# Side-chain replacements in a nanobody against a DUF6883 protein

The target is a DUF6883 domain-containing protein from Entotheonella.

Target sequence: MKLPEGEKAMIPEGKLRNYCLNESHPRGRNKARVFRRALGVTADNPQLLERLIRQSAVEGDAVVLRQDAYGIYYRVELEVEGLHQRERLRTLWIIRHDEEVPRLISAFIV

Starting nanobody, numbered sequentially along the chain: DVQLQASGGGSVQAGGSLRLSCVASQNILDFLFMGWYRQVPGSQRERVALISSVKTSYAGSVEGRFTISRDNAKNSIYLQMNNLKPEDSAVYYCRAQLVRSYWGQGTQVTVSS

Here is the predicted structure of the unmutated complex.
Amino acid sequence: MKLPEGEKAMIPEGKLRNYCLNESHPRGRNKARVFRRALGVTADNPQLLERLIRQSAVEGDAVVLRQDAYGIYYRVELEVEGLHQRERLRTLWIIRHDEEVPRLISAFIV
Amino acid sequence: DVQLQASGGGSVQAGGSLRLSCVASQNILDFLFMGWYRQVPGSQRERVALISSVKTSYAGSVEGRFTISRDNAKNSIYLQMNNLKPEDSAVYYCRAQLVRSYWGQGTQVTVSS
Repeated sequence: MKLPEGEKAMIPEGKLRNYCLNESHPRGRNKARVFRRALGVTADNPQLLERLIRQSAVEGDAVVLRQDAYGIYYRVELEVEGLHQRERLRTLWIIRHDEEVPRLISAFIV
Repeated sequence: DVQLQASGGGSVQAGGSLRLSCVASQNILDFLFMGWYRQVPGSQRERVALISSVKTSYAGSVEGRFTISRDNAKNSIYLQMNNLKPEDSAVYYCRAQLVRSYWGQGTQVTVSS
């Protein structure tokens, strides 16, 4: 299925530069390094990852992971050709119960 | 949609040089990578060179002879081809990659012995 309202997806301020692409982040640095090696994407060109994430939100294959007091959680996957091979971009989203648009939780190459 | 216009092909004697150009209809910084590919009739298209924000790379058969570059202000990439050999004769295509691939129409390179 497709992510509900994916064309209106929201990426929280700082999510890409300070987390997804932060090669010094305590929990995310290895995933950020994979973005650089696989796609050539770093904190210096975060707009490239934003374009991939927004395309994932519209075209990617979405599945519901769970629902809790905060909202409904989705996993979305999109195939992307990288510098050396095809890669799989996974994005995780929440649609909060009192909202209609998905908010990005995380993104990484699987 | 993205359009790529390749040019600069032609005929040259072995040992000569050519420079290919590819102009994109949008900002080339909006692609993960761009590259040059070549094809002879009856064969698959092969990658010749790739350029991204973090690296360049080349097919082994052209390394040391060919140089890929880009000019962000002109939305263009180039392929400088030096010391050309008859086996370099092919149609050369430029490619831009983001979610999907975009291809130019190609430009013919013919190298005579």

All structures and outcomes here were computed, and no affinity was measured.

## 1. Positions 95 and 99

The variant with tyrosine in place of Arg95 and threonine in place of Val99, both in CDR3, was predicted to bind far less strongly than its parent, the starting design. Arg95 had formed a salt bridge with the target's Glu81, and Val99 had rested against the target's Gln55. Tyrosine cannot supply that charge, but the variant had no reliable placement on the target, and neither replacement could be singled out.

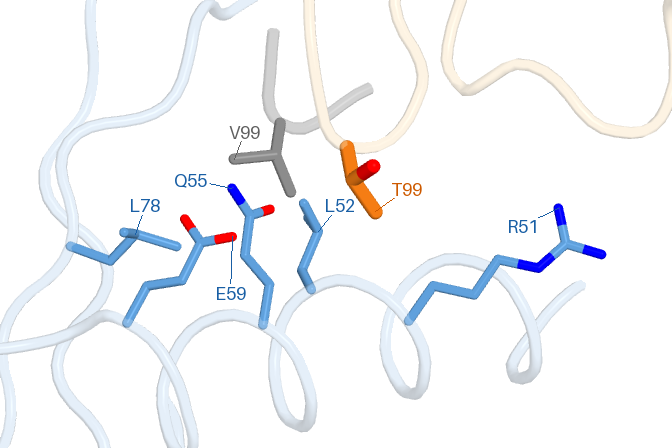
Threonine in place of Val99 near the target's Gln55 and Leu78, with the old side chain gray, the new one orange and target residues blue. Here and below, any dashes link polar atoms that lie close in one sampled model; the discussion ignores those that don't recur across predictions.

## 2. Position 33

With valine in place of Phe33 in CDR1, predicted affinity stood far below the parent's. The ring had lain against the target's Glu81 and Leu83, and without it no dependable binding pose emerged. Valine is also hydrophobic, but was probably too short to cover that surface.

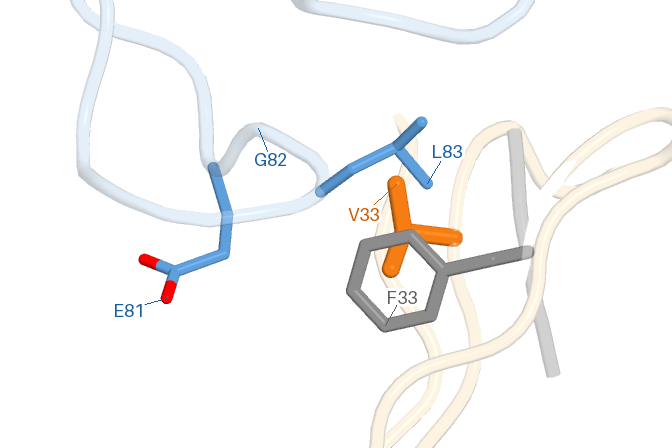
Valine in place of Phe33, with the target's Glu81, Gly82 and Leu83.

## 3. Positions 55 and 95

Glutamate in place of Lys55 in CDR2, together with lysine in place of Arg95, was modelled as stabilizing for binding, and this variant became the parent. Position 55 still leaned on the target's Leu83, while Lys95 only grazed the target's Glu81, without the old salt bridge. The binder's Ser52 met Leu83, and its Ser57 gained hydrogen bonds to the target's Leu83 backbone and His84, although its Asp30 lost a salt bridge to the target's Arg51. A closer fit along the Leu83 loop may have outweighed the losses, but neither replacement was tested alone.

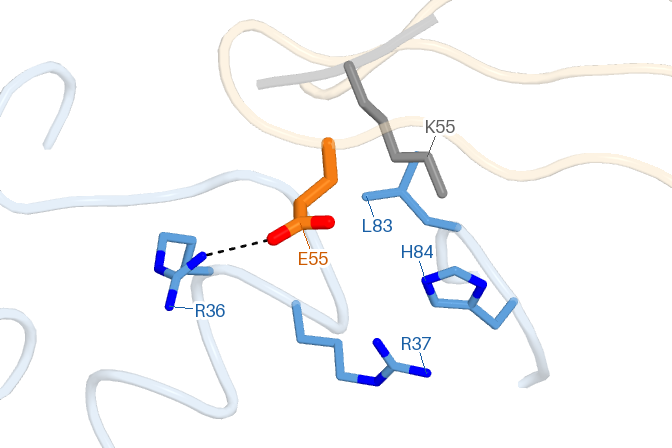
Glutamate in place of Lys55, with the target's Arg36, Arg37, Leu83 and His84.

## 4. Position 52

In the model, glycine in place of Ser52 in CDR2 sharply lowered affinity. Serine had touched the target's Leu83; glycine made no lasting contact, and the binder's Ser57 lost its hydrogen bonds. Glycine lacks a side chain and frees the backbone, so it may have loosened CDR2.

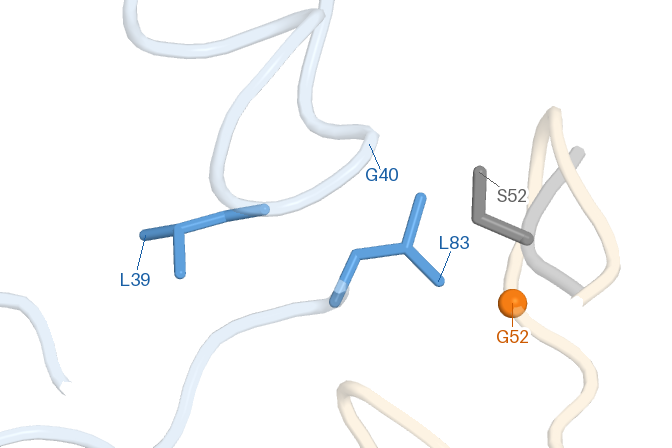
Glycine in place of Ser52, with the target's Leu39, Gly40 and Leu83.

## 5. Position 32

Against the parent, the variant with glycine in place of Leu32 in CDR1 lost heavily on predicted affinity. Leucine had nestled against Leu48 and Leu52 on a target helix, whereas glycine hardly reached Leu48. Burying leucine against leucine shields nonpolar surface from water, and that benefit was presumably lost.

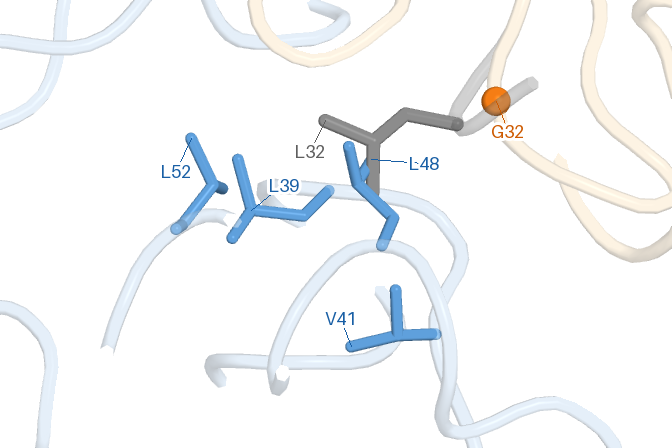
Glycine in place of Leu32, with the target's Leu39, Leu48 and Leu52.

## 6. Position 51

Given histidine in place of Ile51 in CDR2, the binder was expected to bind about as well as before, and the parent was kept. Isoleucine had only brushed the target's Leu83, and histidine made no consistent contact. The binder's Ser57 lost its hydrogen bonds here too, while its Leu32 and Phe33 reached the target's Leu39. Those bonds therefore seemed dispensable.

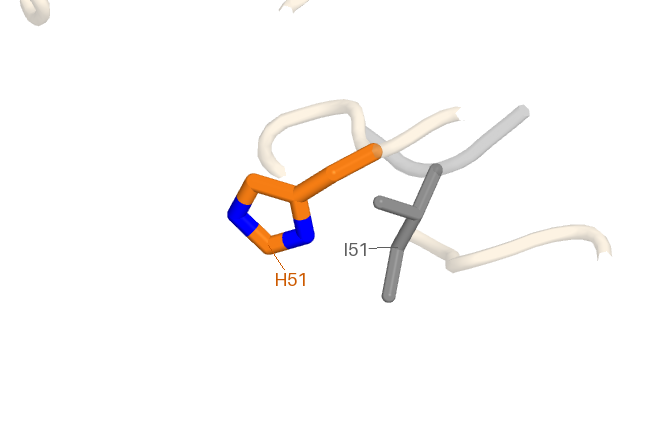
Histidine in place of Ile51, with no target residue near enough to draw.

## 7. Positions 30 and 50

The variant with glutamate in place of Asp30 in CDR1 and aspartate in place of Leu50 in CDR2 was predicted to bind much less strongly. Asp30 had hydrogen-bonded through its backbone to the target's Arg51, and the longer glutamate formed a salt bridge with it. Leu50 had pressed against the target's Leu83, which aspartate scarcely met. Putting a charge beside that hydrophobic side chain was the likelier cost, though the pairing left this unproven.

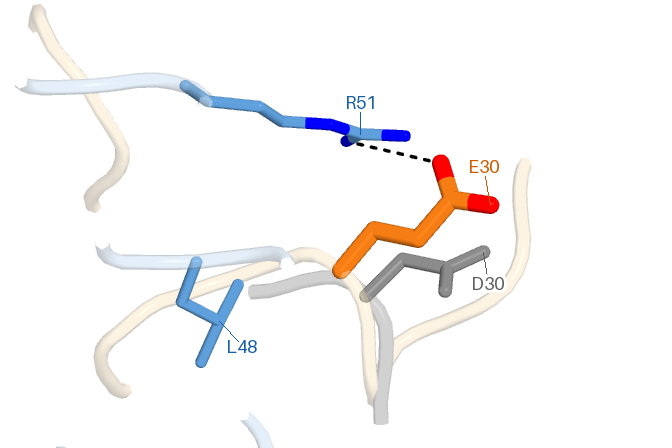
Glutamate in place of Asp30, with the target's Leu48 and Arg51.

## 8. Position 32

With tryptophan in place of Leu32, computed affinity fell below the parent's. Leucine had contacted the target's Leu48 and Leu52; tryptophan kept Leu52 and traded Leu48 for Leu39 and Val80. The binder's Ser53 also lost its hydrogen bond to the target's Asn45. Taken with the glycine result, this suggested a site that favors a hydrophobic side chain of moderate size.

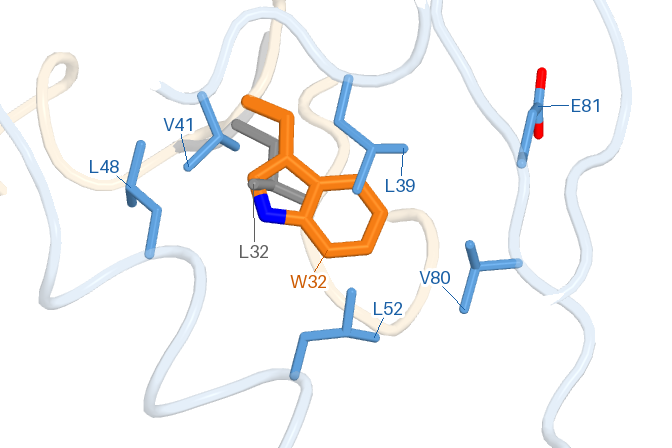
Tryptophan in place of Leu32, with the target's Leu39, Leu48, Leu52 and Val80.

## 9. Position 54

Phenylalanine in place of Val54 in CDR2 was modelled as destabilizing for binding. Valine had sat against Gly40 in a target loop, while the ring lay against that loop's Thr42. A glycine lets neighbors approach the backbone closely, which may have suited the compact valine better.

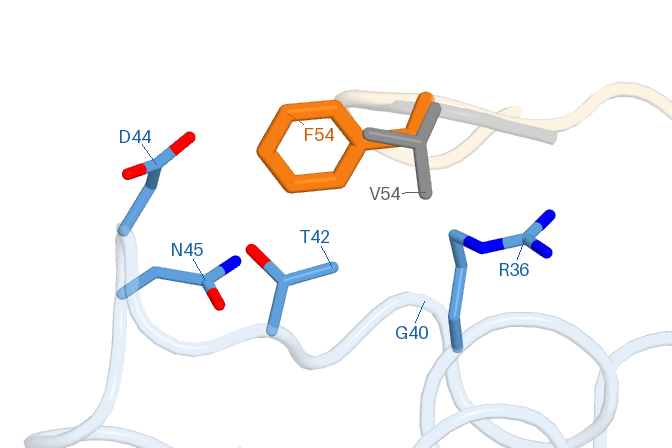
Phenylalanine in place of Val54, with the target's Gly40 and Thr42.

## 10. Position 33

Valine in place of Phe33, now on the parent carrying Glu55 and Lys95, greatly lowered affinity in the model. Here the ring had covered the target's Gly82 and Leu83, and the variant again could not be placed reliably. The same result in two backgrounds strengthened the case for Phe33 as an anchor.

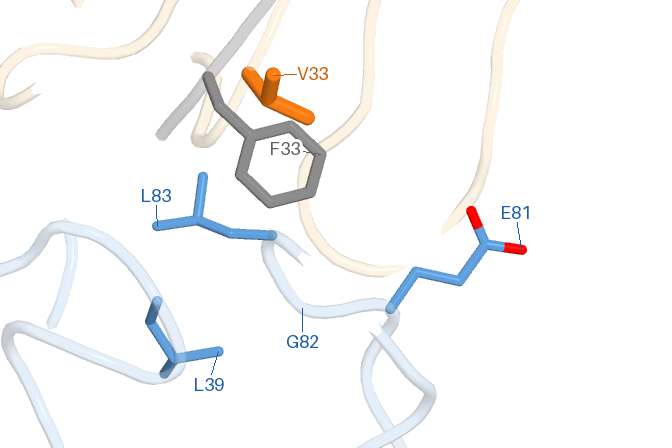
Valine in place of Phe33, with the target's Leu39, Gly82 and Leu83.

## 11. Position 53

The variant with isoleucine in place of Ser53 in CDR2 lost to the parent on predicted affinity. The serine had hydrogen-bonded to the target's Asn45, whereas isoleucine merely skimmed the target's Gly40 and Asn45. It apparently gave up a polar interaction without finding hydrophobic surface in return.

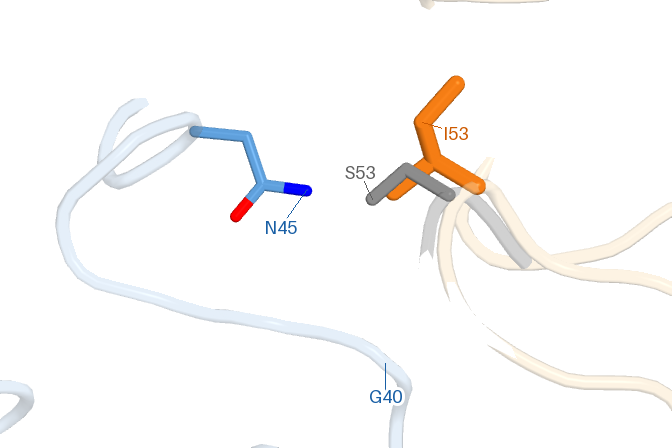
Isoleucine in place of Ser53, with the target's Gly40 and Asn45.

## 12. Position 98

Given phenylalanine in place of Leu98 in CDR3, the binder was expected to bind better, and this variant became the parent. Leucine had lain against the target's Arg51, and the ring reached both Arg51 and Leu52. A flat aromatic side chain can cover an arginine and an adjacent leucine together, which plausibly explained the gain. The binder's Leu32 and Phe33 also met the target's Leu39, while its Ser57 hydrogen bonds disappeared.

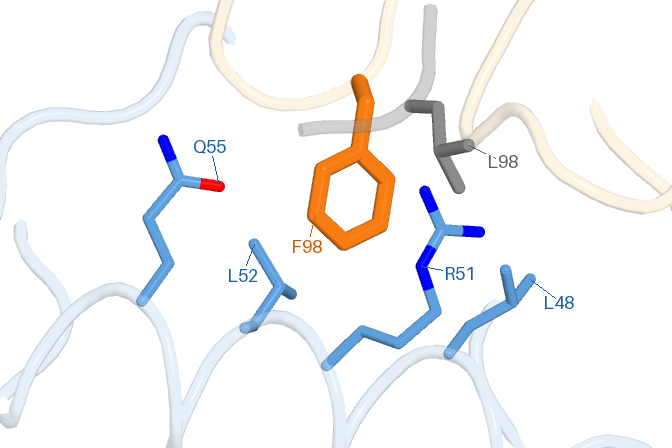
Phenylalanine in place of Leu98, with the target's Arg51 and Leu52.

## 13. Position 50

The variant with methionine in place of Leu50 was predicted to bind less strongly. Leucine's firm contact with the target's Leu83 dwindled to a glancing one, with no other contact changes. Hydrophobicity alone seemed insufficient: the slender, flexible methionine may have filled the space less well.

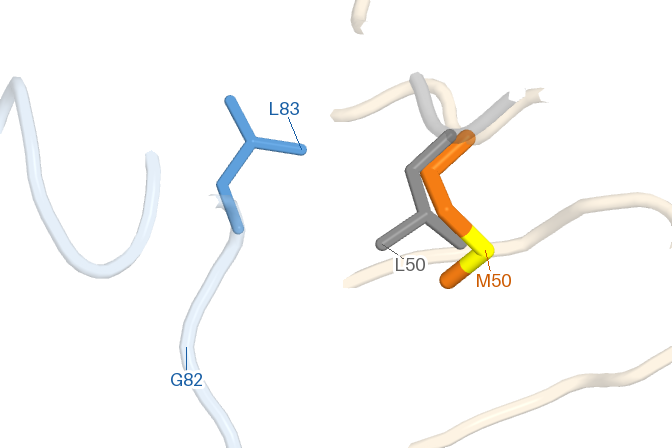
Methionine in place of Leu50, with the target's Gly82 and Leu83.

## 14. Positions 33 and 57

With glutamate in place of Phe33 and lysine in place of Ser57 in CDR2, predicted affinity stood far below the parent's. Phe33 had spanned the target's Leu39, Gly82 and Leu83, of which glutamate kept only Leu83. Position 57 exchanged its contact with Leu83 for a hydrogen bond to the target's His84, and the binder's Leu50 and Glu55 also left Leu83. Losing the ring was the likely cause, given the valine results, although lysine may have contributed.

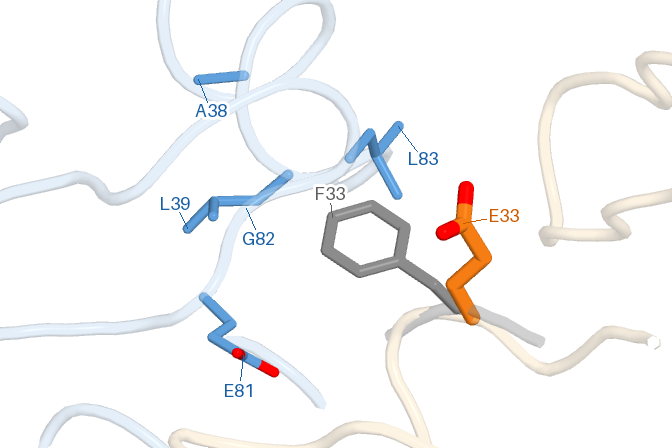
Glutamate in place of Phe33, with the target's Leu39, Gly82 and Leu83.

## 15. Positions 55 and 98

Tryptophan in place of Glu55, combined with tyrosine in place of Phe98, was modelled as strongly destabilizing for binding. Glu55 had contacted the target's Leu83, and Phe98 the target's Arg51 and Leu52. Either tryptophan's bulk or tyrosine's hydroxyl could have interfered, but with no trustworthy pose for the variant, the cause stayed open.

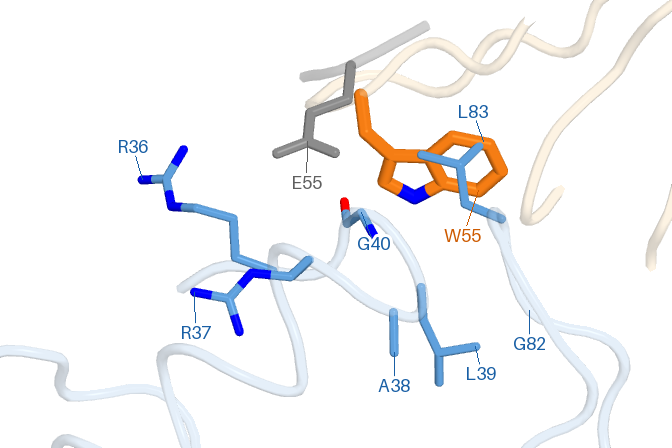
Tryptophan in place of Glu55, overlaid on the parent's pose, with the target's Arg36, Leu39 and Leu83.

## 16. Position 100

In the model, glutamate in place of Arg100 in CDR3 boosted affinity, and this variant became the parent. Arginine had made no persistent contact, whereas glutamate hydrogen-bonded to the target's Gln55, despite lying near the like-charged Glu59. The binder's Lys95 now formed a salt bridge with the target's Glu81, which the binder's Phe33 and Gln97 also touched. The gain may thus have come from both the new bond and a better seating of CDR3.

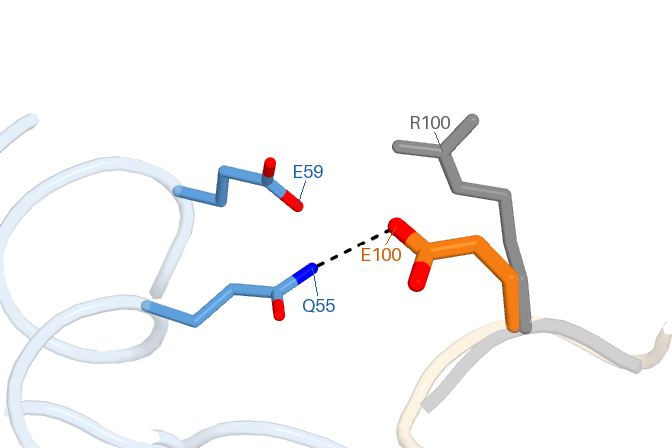
Glutamate in place of Arg100, with the target's Gln55 and Glu59.

## 17. Positions 30 and 97

The variant with tyrosine in place of Asp30 and arginine in place of Gln97 in CDR3 lost to the parent by a wide margin on predicted affinity. Tyr30 kept the backbone hydrogen bond to the target's Arg51 and also leaned against it. Arg97 retained glutamine's contact with the target's Glu81 and added a salt bridge and a hydrogen bond to its backbone, but approached the target's positive Arg86. Meanwhile the binder's Glu55 lost the target's Leu83 and His84, and its Glu100 lost the target's Gln55. Repulsion and these losses may have outweighed the gains, with neither replacement clearly responsible.

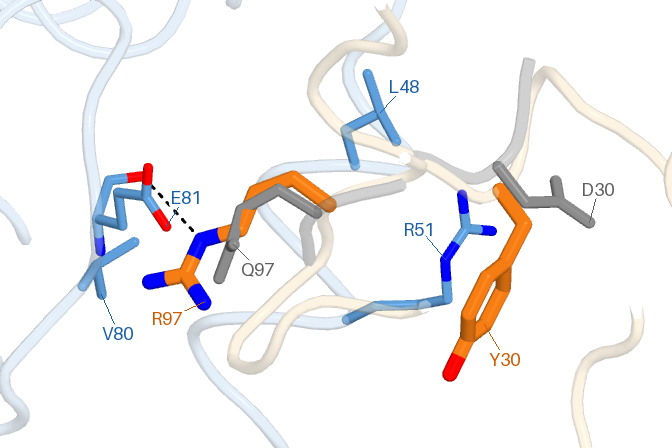
Arginine in place of Gln97 and tyrosine in place of Asp30, with the target's Arg51 and Glu81.

## 18. Position 50

Given tyrosine in place of Leu50, the binder was expected to bind about as well, and the parent was kept. The ring preserved the contact with the target's Leu83, although the binder's Glu55 lost its hydrogen bond to the target's His84. Unlike aspartate and methionine, tyrosine still covered Leu83, which seemed to be this position's job.

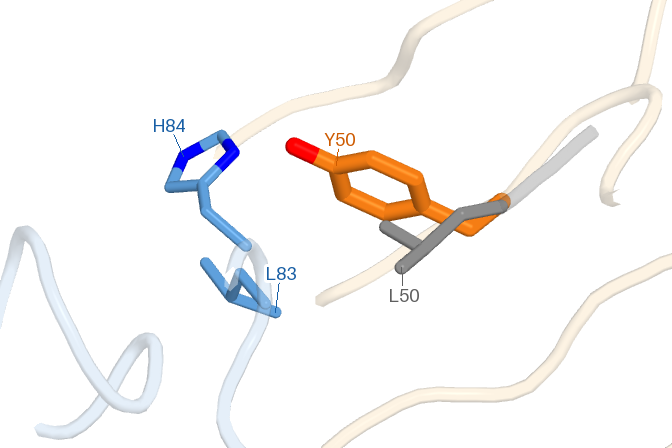
Tyrosine in place of Leu50, with the target's Leu83 and His84.

## The final design and what the target favors

The best design was variant 16, carrying glutamate in place of Lys55, lysine in place of Arg95, phenylalanine in place of Leu98 and glutamate in place of Arg100. It was predicted to bind far better than the starting nanobody, with a confidently modelled interface.

Final sequence: DVQLQASGGGSVQAGGSLRLSCVASQNILDFLFMGWYRQVPGSQRERVALISSVETSYAGSVEGRFTISRDNAKNSIYLQMNNLKPEDSAVYYCKAQFVESYWGQGTQVTVSS

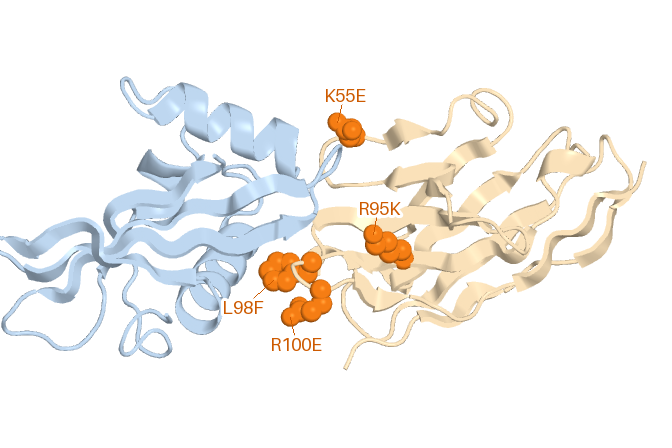
The final complex, with the target pale blue, the binder pale orange and side chains that differ from the start as orange spheres.

The predictions favored well-fitted hydrophobic contacts in two regions. On the target's helical surface, the binder's Leu32 met Leu39 and Leu52, and its Phe98 covered Arg51 and Leu52. Along the target's Glu81 to Leu83 stretch, the binder did best with phenylalanine at 33 and leucine or tyrosine at 50. In CDR2, small residues were preferred: serine at 52 and 53, and valine at 54.

Polar contacts completed the favored interface, with the binder's Glu55 bonding to the target's His84, Lys95 to Glu81 and Glu100 to Gln55. Of these replacements, only Glu100 was tested alone.

The predictions argued against shrinking Phe33, putting glycine at 32 or 52, adding bulk at 32, 53 or 54, and weakening the contact between position 50 and the target's Leu83. Variants with acidic residues at 33 or 50 also fared badly, though each carried a second replacement. A new salt bridge was no guarantee of better predicted binding when established contacts were lost along with it.